# Editing a nanobody against a molybdopterin-binding protein

The target is a molybdopterin-binding protein from Bacteroidota, possibly a single domain of it.

Target sequence: MKKISIAIALFISTQTMAQTPLAPTENFSIEGKTDQPKTISLTDLKGLAVVHIDSLVITNHLHQKKSVLKNITGVLLKDVLEKVIITQPNPKLLSEYYFVCIASDNYKAVFSWNELFNNELGKHVMIITGVDGKTGQAMDSRIALISPTDEATGRRYVKGLQKIIIERAL

Starting nanobody, numbered sequentially along the chain: QVQLVESGGGLVQAEGSLRLSCLVSGDVSSSAIYGWYRQAPGKQREFVARIFSNGLKMYADSVRGRFTISKDNSKKTLYLQMGSLQPEDTAVYYCRLTSFGDYWGQGTQVTVSS

All structures and effects on binding described here are computed estimates, and none has been measured.

## Variant 1: A32->G/T98->V

The paired edits A32->G/T98->V are predicted to weaken binding relative to the starting nanobody, which is the first template (the best design so far). In the template, A32 of CDR1 has no consistent contact with the target, while T98 of CDR3 rests against target E120. The variant cannot be placed reliably on the target. Glycine may loosen CDR1, and valine removes a hydroxyl beside an acidic residue, but the two effects cannot be separated here.

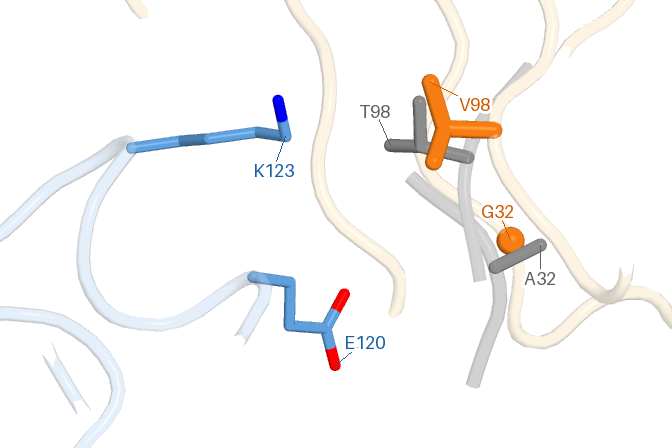
A32->G/T98->V is shown with target E120 and K123, with old side chains in gray, new ones in orange and target residues in blue. In every panel, a dashed line is a polar contact in that particular model; the text counts only contacts that most of the models share.

## Variant 2: M58->Q

M58->Q scores far below the template. The methionine, in CDR2, lies against target V51, I53, L76, H124 and M126, a largely hydrophobic patch. With glutamine, the model finds no dependable binding position. The two side chains are similar in length, so the likely problem is a polar amide on a surface that offers it few hydrogen-bond partners.

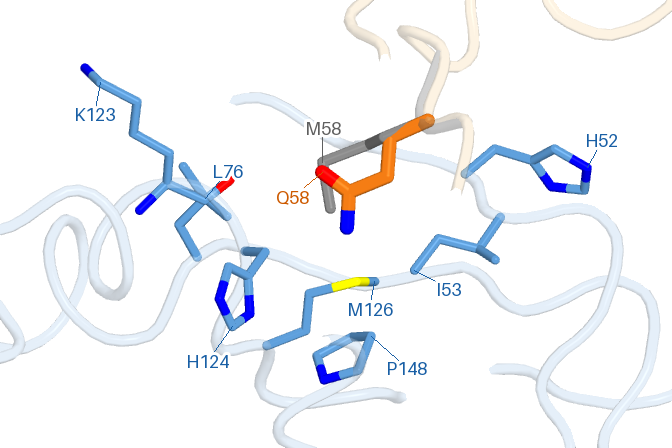
M58->Q is laid onto the earlier design's pose, among target residues including I53, L76, H124 and M126.

## Variant 3: I33->V

I33->V is expected to leave affinity about where it is. This CDR1 residue packs against target E120 both before and after the edit. Valine is one carbon smaller but remains branched and hydrophobic, which appears sufficient in this template.

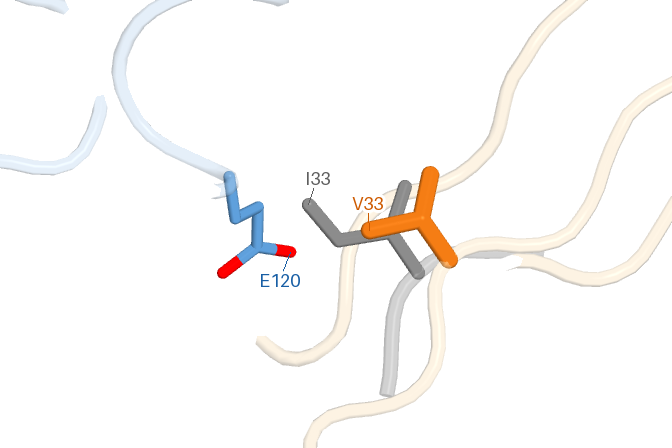
I33->V is shown beside target E120.

## Variant 4: Y59->E

With Y59->E, the design scores level with the template. The backbone of this CDR2 residue hydrogen-bonds to the backbone of target H52. Glutamate preserves that bond and adds side-chain packing and another hydrogen bond to H52. The additions bring no evident gain, perhaps because exposed polar groups only exchange bonds to water for bonds to each other.

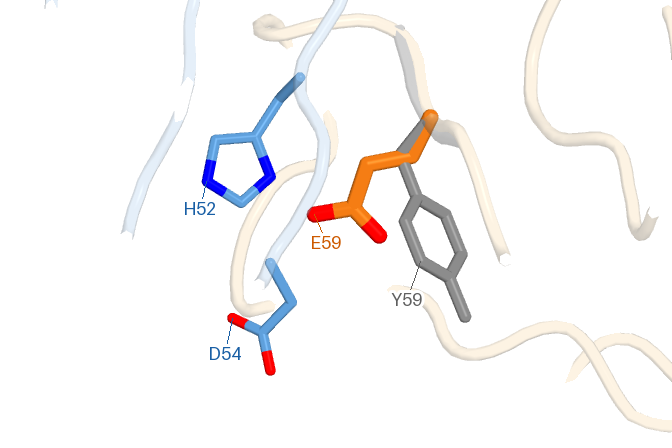
Y59->E is shown with target H52 and D54.

## Variant 5: S99->R

S99->R makes little difference to predicted binding. The CDR3 serine only grazes target E120, whereas the longer arginine lies against it. Although the charges are complementary, no salt bridge appears, and the closer contact does not earn the edit a place in the template.

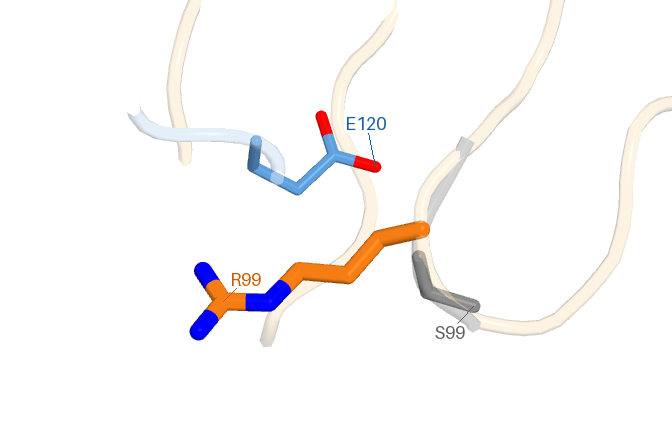
S99->R is shown next to target E120.

## Variant 6: T98->F

T98->F also scores about the same as the template. The aromatic ring takes over the threonine's contact with target E120. Position 98 evidently has room for a large side chain and can do without a hydroxyl, but hydrophobic bulk seems to offer little against a charged partner.

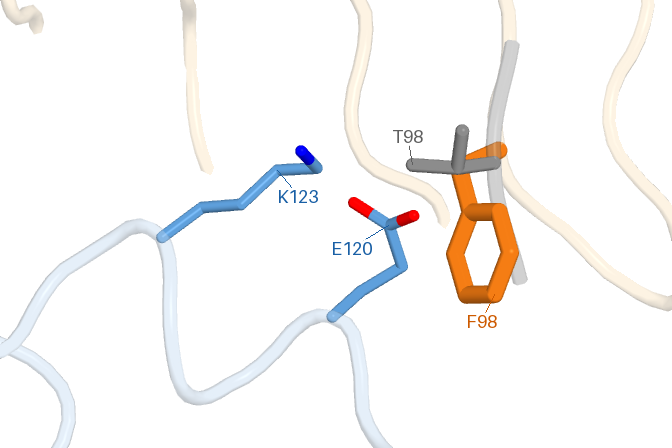
T98->F is shown with target E120 and K123.

## Variant 7: R50->W/R96->E

The combination R50->W/R96->E is expected to reduce affinity sharply. In the template, R50 of CDR2 packs against target K123 and hydrogen-bonds to its backbone, while R96 of CDR3 sits near the same lysine's positive charge. The variant has no trustworthy pose. Glutamate at 96 might be thought to relieve repulsion, but it also brings negative charge toward the region of target E120, and a rigid tryptophan may fit poorly at 50. Either edit could be responsible.

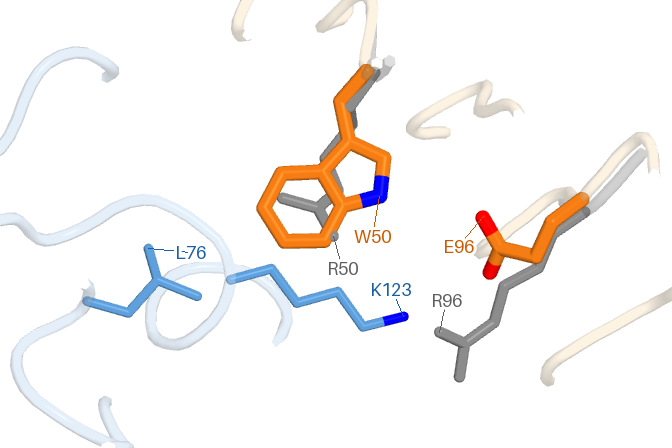
R50->W/R96->E is shown with target L76 and K123.

## Variant 8: T98->H

T98->H is predicted to strengthen binding. Histidine packs against target E120, just as threonine and phenylalanine do, so the contacts alone do not explain the gain. A polar ring that can donate a hydrogen bond or take up a proton is a plausible neighbor for glutamate, though no such bond is seen. H98 is carried forward in the new template.

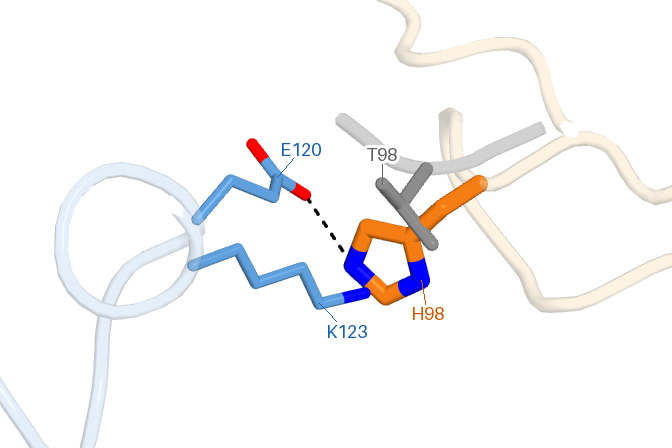
T98->H is shown with target E120 and K123.

## Variant 9: I33->V

Made again, now alongside H98, I33->V scores below the template. The isoleucine touches target E120, but this time the valine variant yields no reliable complex. Since binder residues 33 and 98 share that partner, changing one may alter what is needed of the other. That explanation is tentative, but an edit tolerated in one template clearly needs retesting in the next.

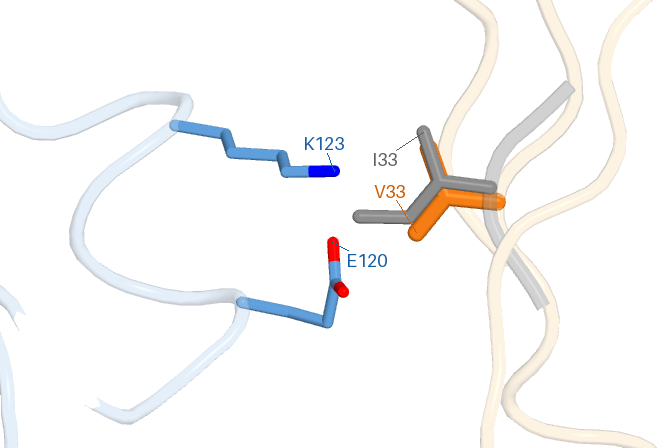
I33->V is shown with target E120 and K123.

## Variant 10: M58->F/H98->E

A large loss of affinity is predicted for M58->F/H98->E. The template's M58 covers the hydrophobic patch around target V51 and I53, and its H98 meets target E120. The variant's position on the target is uncertain. Phenylalanine is hydrophobic but cannot bend as methionine does, and glutamate puts one acid beside another. This pair alone does not show how much each edit costs.

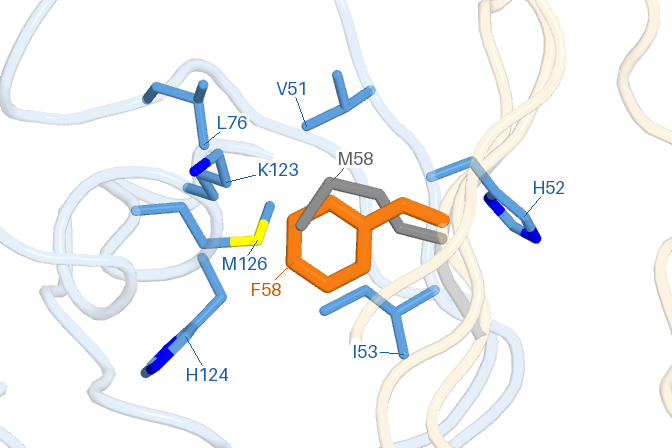
M58->F is shown among target residues including V51, I53, L76, H124 and M126.

## Variant 11: I33->N

I33->N is expected to reduce affinity. Isoleucine packs against target E120, whereas asparagine makes only marginal contact. A polar side chain is therefore not automatically a better partner for glutamate, whose methylene groups also offer a packing surface. Together with variant 9, this suggests that the present template benefits from isoleucine's full nonpolar bulk.

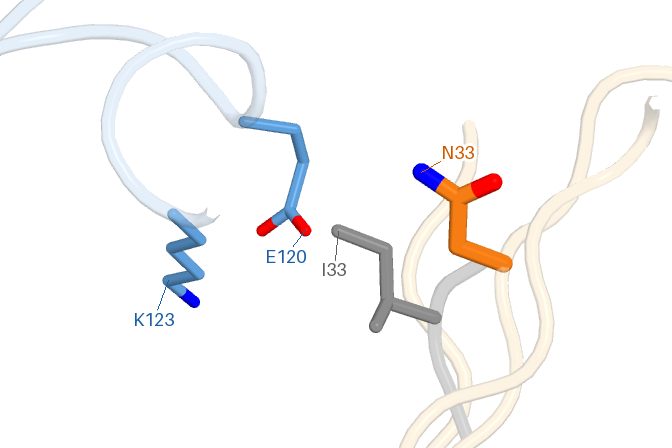
I33->N is shown with target E120 and K123.

## Variant 12: L56->T

L56->T scores far above the template. The CDR2 leucine touches target I53 and P148, and the smaller threonine keeps the I53 contact while giving up P148. Its neighbors in the binder gain contacts: F52 now packs on P148, N54 hydrogen-bonds to the P148 backbone, and K57 forms a backbone-to-backbone hydrogen bond with target D54. Meanwhile, binder M58 loses touch with target L76, and binder R64 loses a hydrogen bond to target T73.

A reasonable inference is that the shorter side chain lets CDR2 settle closer to the target. Threonine also favors extended backbones, which could help it pair along the target's strand. T56 joins H98 in the template.

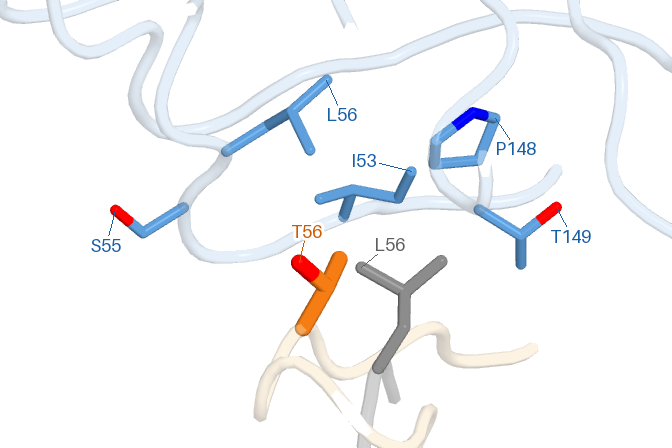
L56->T is shown with target I53, S55, L56, P148 and T149.

## Variant 13: T56->K/Y59->H

T56->K/Y59->H is predicted to weaken binding greatly. In the template, T56 packs on target I53 and Y59 pairs with the backbone of target H52. No convincing pose emerges for the variant. Position 59 accepted glutamate earlier, so suspicion falls on the long, charged lysine at a site where a compact residue does well. Neither edit is tested alone, however.

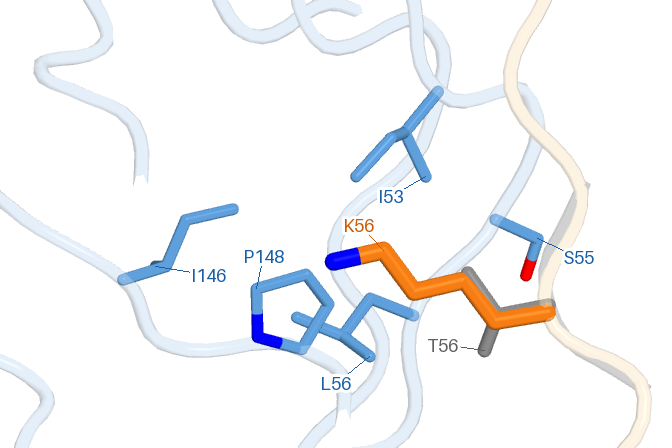
T56->K is laid onto the earlier design's pose, near target I53, S55, L56, I146 and P148.

## Variant 14: H98->E

On its own, H98->E scores below the template. Histidine lies against target E120, but glutamate lies against target K123 instead, consistent with repulsion by the acid and attraction to the base. Other contacts shift too. Binder R50, M58 and S99 gain packing on target K123, L76 and E120, respectively, while binder F52 leaves target P148 and binder K57 loses its backbone hydrogen bonds to target D54. The edit thus appears to undo part of the CDR2 fit that came with T56.

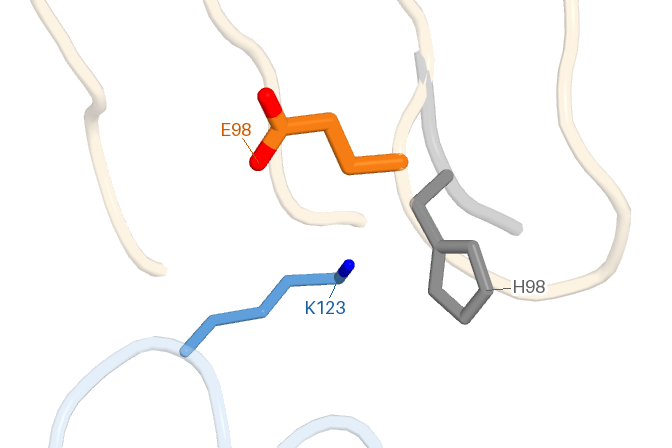
H98->E is shown with target K123, with the old binder laid onto the new pose.

## Variant 15: R50->D/D102->E

Together, R50->D/D102->E are expected to enhance affinity. Position 50 trades a hydrogen bond to the backbone of target K123 for one to target H124, although the aspartate also comes near the like charge of target E120. Binder R96 gains packing on K123, and binder K57 loses some contact with target D54. Position 102, in CDR3, makes no lasting target contact with either side chain.

Removing a long, positive side chain near K123 may ease crowding and repulsion. That makes D50 the more likely contributor, but an indirect effect of E102 cannot be excluded. Both edits enter the template.

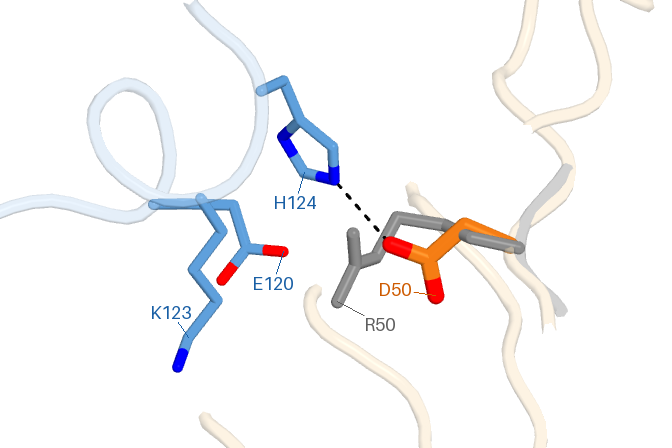
R50->D is shown with target E120, K123 and H124.

## Variant 16: H98->V

H98->V leaves predicted affinity essentially unchanged. Valine maintains the packing against target E120, although binder I33 loses its own contact with that residue. Histidine's earlier advantage over threonine evidently does not make it indispensable in this template. H98 stays.

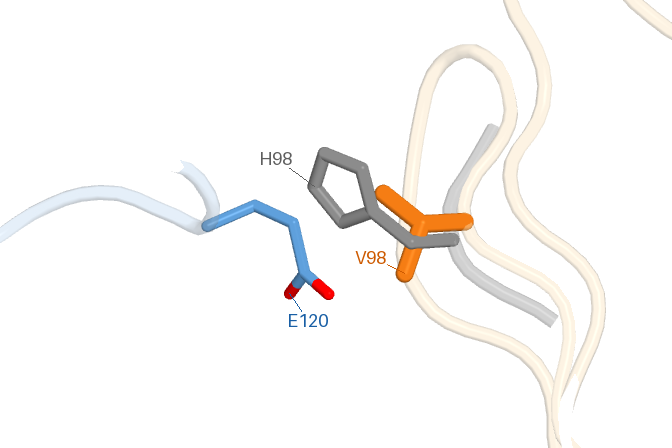
H98->V is shown beside target E120.

## Variant 17: H98->K

H98->K scores neither above nor below the template to any clear degree. Lysine packs against target E120 as histidine does, without forming a salt bridge. As with S99->R, placing a positive charge by this glutamate brings no predicted benefit, and the template is retained.

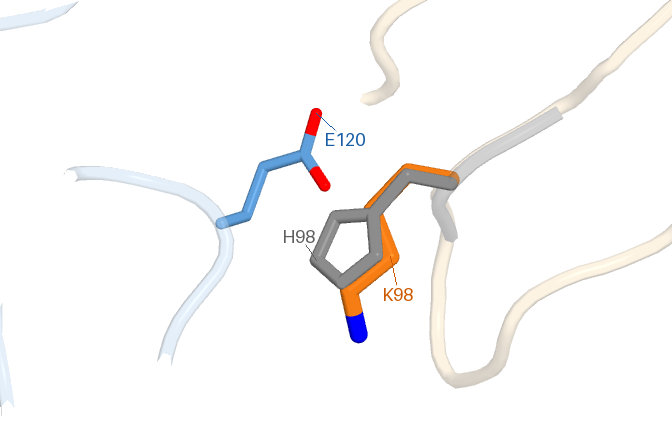
H98->K is shown beside target E120.

## What the target wants from a binder

The best design overall is variant 15, which carries R50->D/L56->T/T98->H/D102->E. It scores far above the starting nanobody, and its interface is predicted with confidence.

Final sequence: QVQLVESGGGLVQAEGSLRLSCLVSGDVSSSAIYGWYRQAPGKQREFVADIFSNGTKMYADSVRGRFTISKDNSKKTLYLQMGSLQPEDTAVYYCRLHSFGEYWGQGTQVTVSS

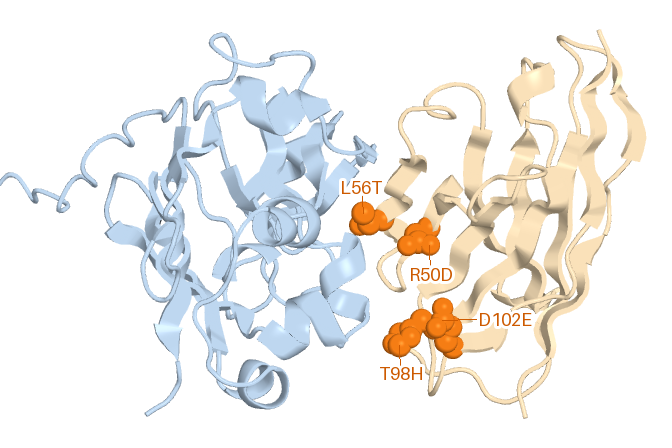
The final complex is shown with the target in pale blue, the binder in pale orange and the side chains that differ from the start as orange spheres.

The predictions favor a binder that lies along target residues 50 to 56 with CDR2 and the neighboring framework. Binder Y59 and D61 pair with the backbones of target H52 and V50, binder R64 hydrogen-bonds to H52, and binder F47 packs on target V51. The backbone seems to matter most at 59, since glutamate serves as well as tyrosine.

Position 58 appears to need a flexible hydrophobic side chain, with methionine covering target V51, I53 and H124. Position 56 does best with compact threonine against target I53 and L56, leaving the binder's aromatic F52 to meet target H124, P148 and T149.

At the target helix bearing E120, K123 and H124, the predictions favor isoleucine at 33 and aspartate at 50, the latter tested only together with E102. In the final complex, binder R96 forms a salt bridge with E120 despite the nearby K123. Position 98 packs on E120 and is fairly permissive, with valine and lysine matching histidine.

The edits to avoid, by these predictions, are glutamine at 58, glutamate at 98, and asparagine or, alongside H98, valine at 33. Glycine at 32, tryptophan at 50, lysine at 56, phenylalanine at 58, histidine at 59 and glutamate at 96 occur only in pairs that score poorly, so their individual costs remain unknown.